The target is a Spo0E-like sporulation regulatory protein from Tepidibacillus, possibly just one domain of it. The site is a mostly helical surface with a stretch of loop, mixing acidic, polar and hydrophobic side chains.

Target sequence: MSTPIYDKKKQLQYIKDKLQLITYMVNQIDSDSIELEDFQYLAEELKDLLVKTNMFHFRNETVQKEKGVPVK

The binder is a 126-residue nanobody, starting from: QVQLQESGGGLVQAGGSLTLSCAVSGLTIRRFAMGWFRQAPGKEREFVAAIDGRGGNTYYTDSVKGRFTISRDNAKNTVFLQMNSLKPEDTAVYYCAAGFRGRRSGRITFTPEDYWGQGTQVTVSS

A model of the two together, with the target as the first chain:
Amino acid sequence: MSTPIYDKKKQLQYIKDKLQLITYMVNQIDSDSIELEDFQYLAEELKDLLVKTNMFHFRNETVQKEKGVPVK
Amino acid sequence: QVQLQESGGGLVQAGGSLTLSCAVSGLTIRRFAMGWFRQAPGKEREFVAAIDGRGGNTYYTDSVKGRFTISRDNAKNTVFLQMNSLKPEDTAVYYCAAGFRGRRSGRITFTPEDYWGQGTQVTVSS
């Protein structure tokens, strides 16, 4: 299980890296030889990206609520 | 980010053995074809061995058959090349490669757009 990421720059980089991997995988699928497992593997990566993106949102929302106290 | 990190290279006497490792991060090797290539000074990079991502079928160049064994540990996300009965002709930089759907019509192929390691030097002295 990966370590939680709270740094917004690192969160964005994670998303970029995942999108690059997914794009590479799609580009390797020959339209004339599509296999059932291709969809399964793509779905696994897309689900991970969705889950992680939601987790980044929740973490940042939580931090922002804790900073809702007025500052100078 | 996808990274392939080779290790286990070194200097060995002819007839000796070495085990190369390729530790992978950023992708799950279970889904990928994995391979080893080598490049001797002044020569083109040549195929050595590969293992496909589905059935675990293995493929070897003729000059290493019976001497080299490719394997993988999906739990460690690591690929190995066991090299036995080493010859001076095996001297090269060895590269690990990962390709999604690297099998086409019963063959495993890798392209420059696939993922490659930085290489580990193997030197076999006579």

Numbering runs sequentially along each chain, without an antibody scheme. All structures and binding changes here are computed, and none is confirmed by measurement. Each round makes substitutions in the parent, the best binder so far, and is compared with it.

## Round 1: positions 54 and 115

Q: R54 in CDR2 forms a salt bridge with target E37, and Y115 in CDR3 rests against target L21 and Y24. Would R54→Q with Y115→R leave binding unaffected?

A: No, predicted binding drops sharply, and no reliable pose emerges. Losing either the charge pair or the aromatic contact could be responsible.

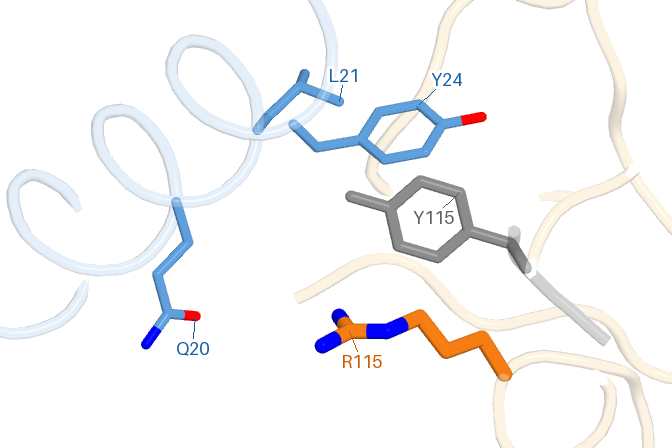
Y115→R overlaid on the parent's pose near target Q20, L21 and Y24, with the old side chain gray, the new orange and target residues blue. Each close-up shows one of several predicted models, with close polar atoms joined by dashes; the description keeps to bonds found in a majority of the models.

## Round 2: positions 29 and 54

Q: Binder I29 in CDR1 has no lasting target contact, while R54 pairs with target E37. After I29→V and R54→S, does binding go down?

A: No, it is predicted to go up, and this becomes the parent. V29 makes no steady contact, and S54 hydrogen-bonds to E37. Binder R31 gains a salt bridge to target D48 and binder F32 reaches target L21, though R101 loses some loop contacts. Smaller side chains may let CDR1 settle better, but neither substitution can take sole credit.

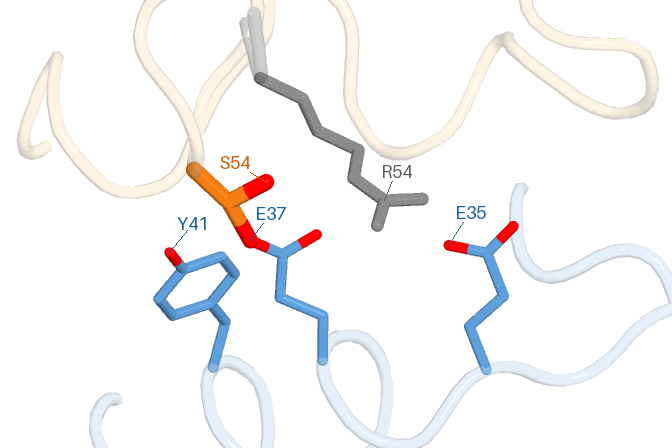
R54→S with target E35, E37 and Y41.

## Round 3: position 115

Q: Y115 lies against target L21 and Y24. What's the verdict on Y115→L?

A: Strongly unfavourable in the prediction, with no dependable pose. Leucine is hydrophobic too, so this patch probably needs tyrosine's broad ring or its reach.

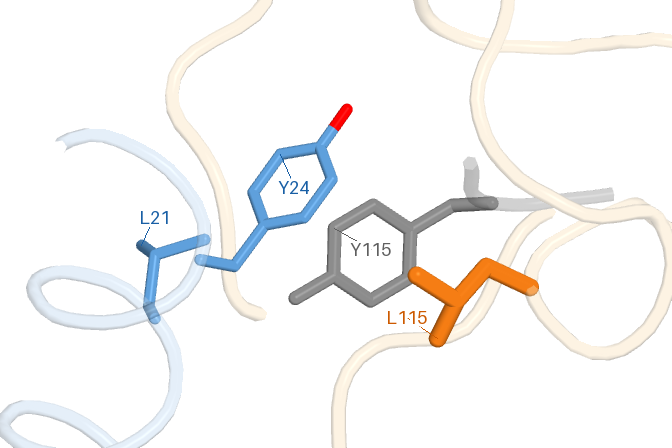
Y115→L overlaid on the parent's pose, with target L21 and Y24.

## Round 4: position 104

Q: R104 in CDR3 only grazes target D30 and S33. Would R104→Y leave binding unchanged?

A: No, predicted binding falls. Y104 meets target D32, but binder R30 and R31 lose their salt bridges to target E44 and D48, respectively. Arginine may help through longer-range attraction to the acidic loop.

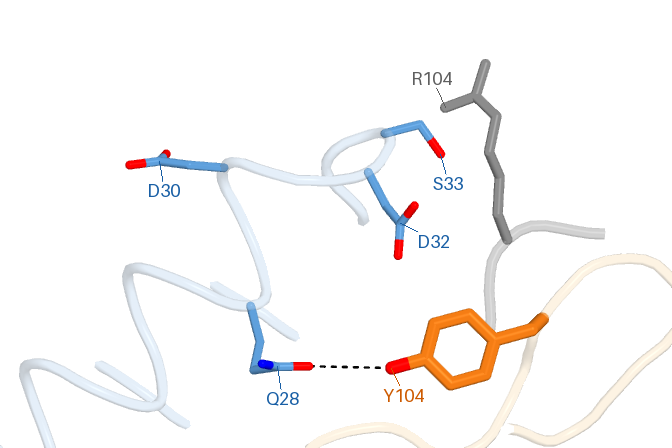
R104→Y with target Q28, D30, D32 and S33.

## Round 5: positions 53 and 101

Q: G53 in CDR2 brushes target Y41, and R101 in CDR3 forms salt bridges with target E35 and D38. Does binding fall after G53→N and R101→G?

A: Yes, steeply, in a prediction that leaves the pose uncertain. Glycine cannot replace those salt bridges, a plausible cause, although N53 may contribute.

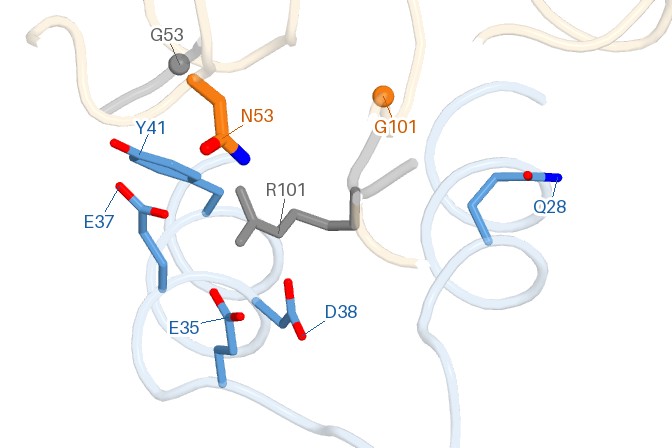
R101→G and G53→N overlaid on the parent's pose, with target Q28, E35, E37, D38 and Y41.

## Round 6: positions 32 and 115

Q: F32 in CDR1 contacts target L21, Y24 and M25, and Y115 shares the first two. How does F32→W with Y115→R fare?

A: Predicted binding is much weaker, without a trustworthy pose. Tryptophan might crowd the patch, but every variant lacking Y115 has fared badly, so its own effect is unknown.

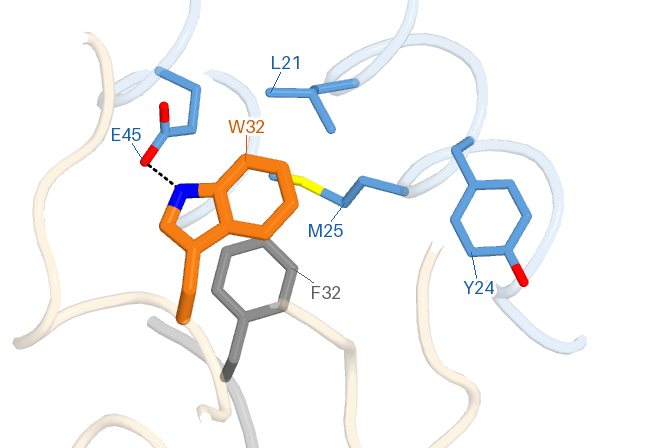
F32→W with target L21, Y24, M25 and E45.

## Round 7: position 54

Q: S54 hydrogen-bonds to target E37. Is it true that S54→Y makes no difference?

A: No, binding is expected to drop. Y54 lies against target Y41 and E44 and hydrogen-bonds to the latter. Meanwhile binder R30 loses its bridge to E44, and R31 its packing against target Y41 and E45. The ring seems to compete with CDR1 for the same surface.

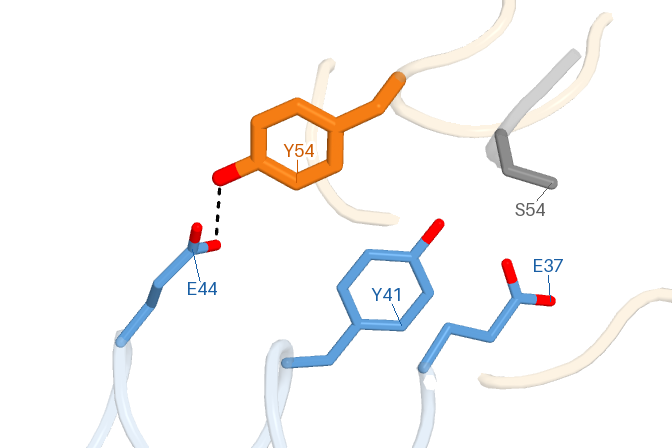
S54→Y with target E37, Y41 and E44.

## Round 8: positions 54 and 100

Q: S54 bonds to target E37, while F100 in CDR3 nestles among target Y24, M25, Q28, I29 and Y41. Do S54→F and F100→Y lower binding?

A: Yes, predicted binding goes down. Y100 keeps those contacts and adds a hydrogen bond to target D38, and F54 meets Y41. However, the CDR1 bridges to target E44 and D48 from R30 and R31 disappear. A ring at 54 may again be the trouble, but the effects cannot be separated.

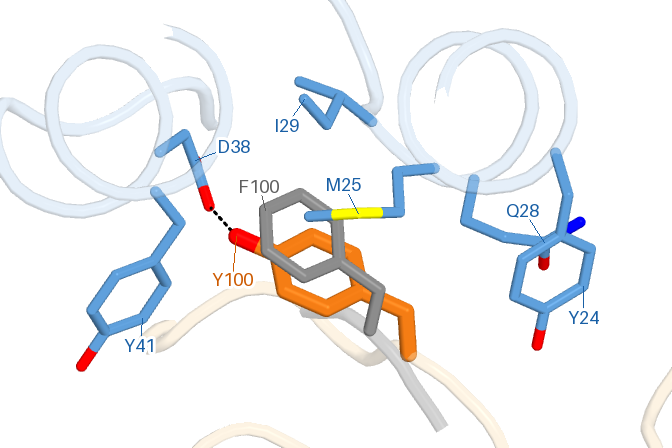
F100→Y with target Y24, M25, Q28, I29, D38 and Y41.

## Round 9: position 103

Q: R103 in CDR3 forms a salt bridge with target E37. What's the verdict on R103→P?

A: Unfavourable, with weaker predicted binding. P103 has no lasting target contact. Losing the positive charge probably matters, and proline may also constrain the loop.

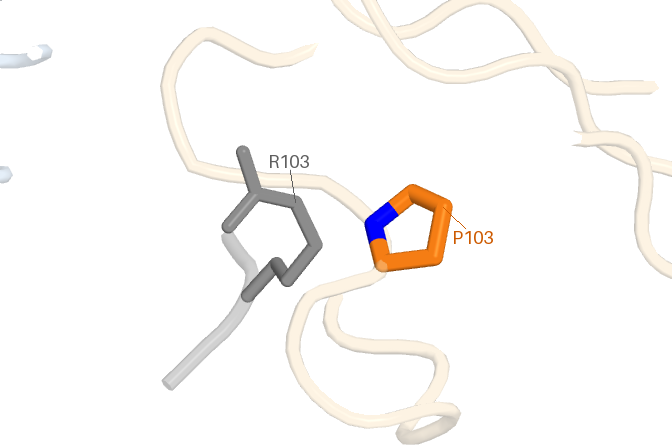
R103→P, with the parent overlaid on the new pose and no target residue near enough to draw.

## Round 10: position 103 again

Q: Would R103→E, replacing that same partner of target E37, leave binding unaffected?

A: No, computed binding drops sharply. The pose shifts, and E103 finds no steady partner. Reversing the charge costs more than removing it, which suggests repulsion from the target's acidic side chains.

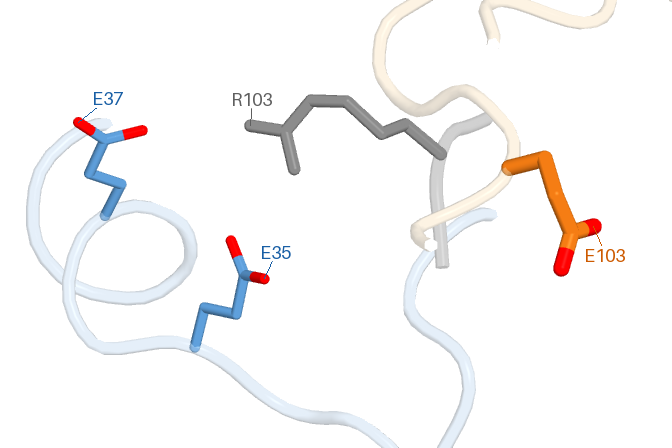
R103→E with target E35 and E37.

## Round 11: position 53

Q: G53 makes only glancing contact with target Y41. After G53→R, does binding go down?

A: No, predicted binding rises greatly, and this becomes the parent. R53 forms salt bridges with target E35, E37 and D38 and leans against Y41, while S54 gives up its bond to E37. A long, positive side chain apparently reaches an acidic cluster that glycine leaves unused.

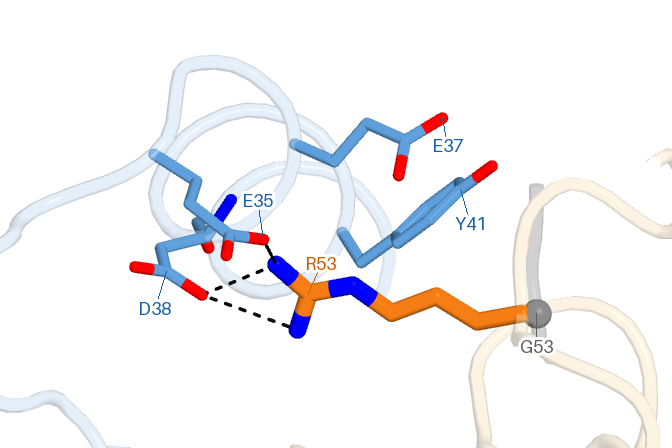
G53→R with target E35, E37, D38 and Y41.

## Round 12: position 31

Q: R31 in CDR1 lies against target Y41 and bridges to target E44, E45 and D48. How does R31→K fare?

A: Unfavourably, as predicted binding weakens. K31 keeps the bridges to E44 and E45 but misses D48. The charge is the same, so arginine's longer reach and broader tip likely make the difference.

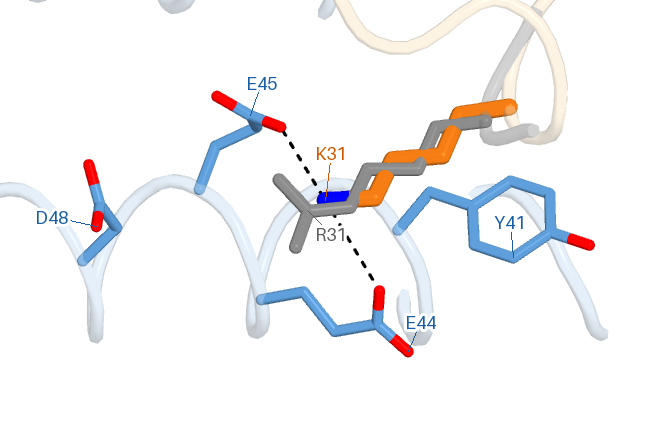
R31→K with target Y41, E44, E45 and D48.

## Round 13: position 30

Q: Binder R30 in CDR1 pairs with target E44. Is it true that R30→G leaves binding as it is?

A: No, predicted binding falls heavily, and the pose becomes unreliable. Glycine removes the salt bridge and may also make CDR1 floppier.

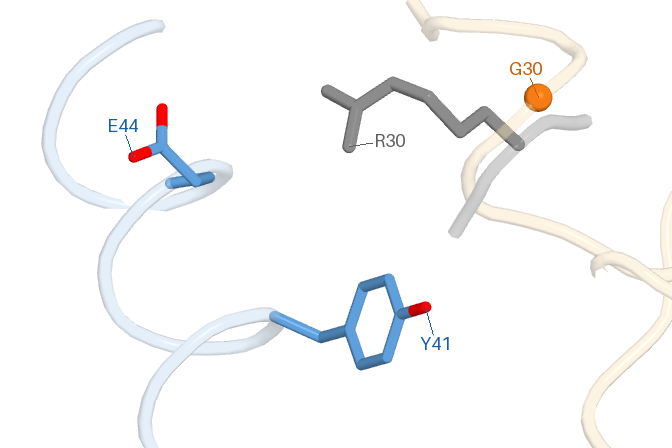
R30→G with target Y41 and E44.

## Round 14: positions 98 and 101

Q: In CDR3, A98 skims target Y24, while R101 bridges to target E35 and D38 and hydrogen-bonds to the target's S33 backbone. Do A98→Y and R101→H reduce binding?

A: Yes, greatly, according to a prediction with no convincing pose. Histidine is shorter and mostly neutral, and tyrosine may not fit at 98. Either could explain it.

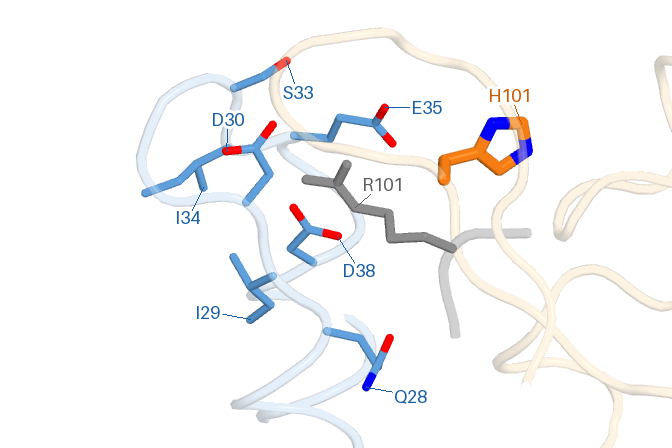
R101→H overlaid on the parent's pose, with target Q28, I29, D30, S33, I34, E35 and D38.

## Round 15: positions 27 and 99

Q: L27 in CDR1 rests on target L21, and G99 in CDR3 lightly touches target Y24. What's the verdict on L27→T with G99→T?

A: Very unfavourable for predicted binding. Both threonines only graze the target. Binder V2 reaches L21, but F32 loses it, and R31 loses its bridge to target D48. Poorer hydrophobic cover of L21 or a distorted CDR3 could be responsible.

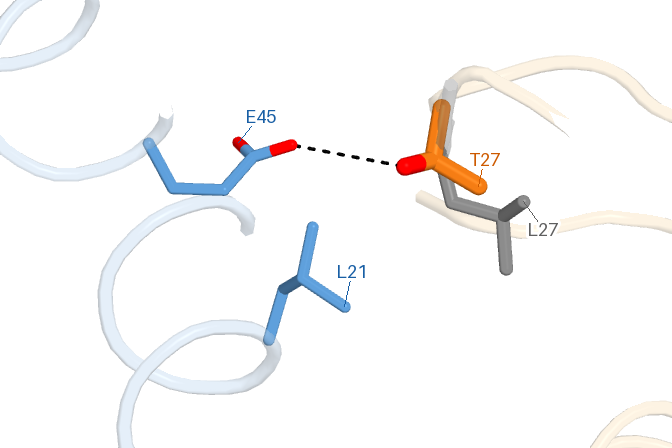
L27→T with target L21 and E45.

## Round 16: position 100

Q: F100 contacts target Y24, M25, Q28, I29, D38 and Y41, and its backbone hydrogen-bonds to Y24. Would F100→H leave binding unaffected?

A: No, modelled binding drops sharply. H100 retains only Q28, to which it hydrogen-bonds, and binder R103 loses a bridge to target E35. A smaller, polar ring seems unable to fill this largely hydrophobic spot.

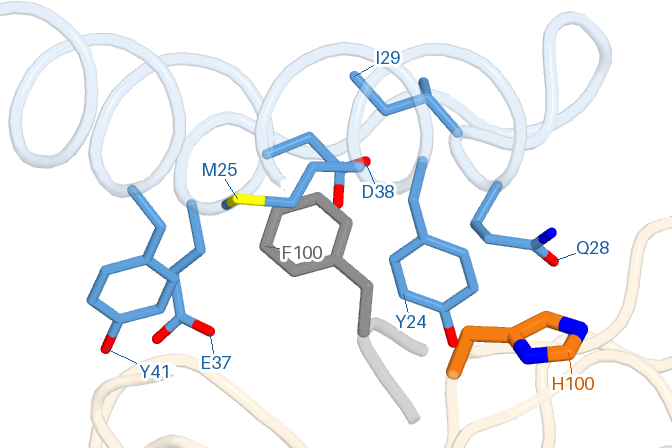
F100→H with target Y24, M25, Q28, I29, E37, D38 and Y41.

## What this target wants

The best design carries I29→V, R54→S and G53→R. It is predicted to bind far better than the start, with moderate confidence in its modelled interface.

Final sequence: QVQLQESGGGLVQAGGSLTLSCAVSGLTVRRFAMGWFRQAPGKEREFVAAIDRSGGNTYYTDSVKGRFTISRDNAKNTVFLQMNSLKPEDTAVYYCAAGFRGRRSGRITFTPEDYWGQGTQVTVSS

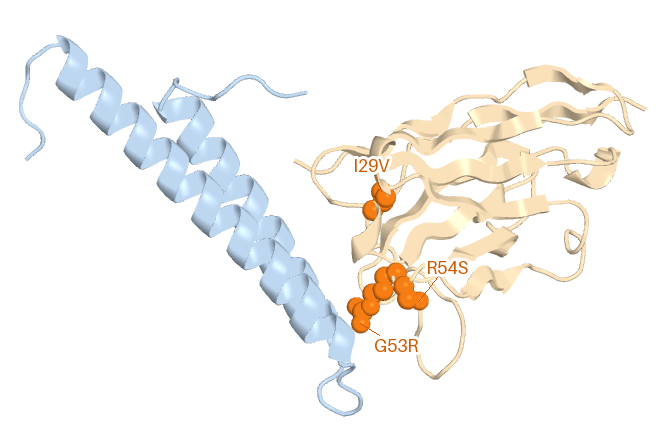
The final complex, with the target pale blue, the binder pale orange and side chains that differ from the start as orange spheres.

The predictions favour a hydrophobic centre flanked by positive charge. Binder L27, F32, F100 and Y115 cover the patch around target L21, Y24 and M25, with the clearest evidence for large aromatic rings at 100 and 115. Binder R30 and R31 engage the acidic group of target E44, E45 and D48, while R53, R101 and R103 engage target E35, E37 and D38. A small residue such as serine appears to suit binder position 54.

The predictions argue against removing or reversing those charges, shortening R31 to lysine, replacing R104 with tyrosine, shrinking the central rings, or putting a bulky ring at 54. New contacts appear to pay only when the main existing ones survive.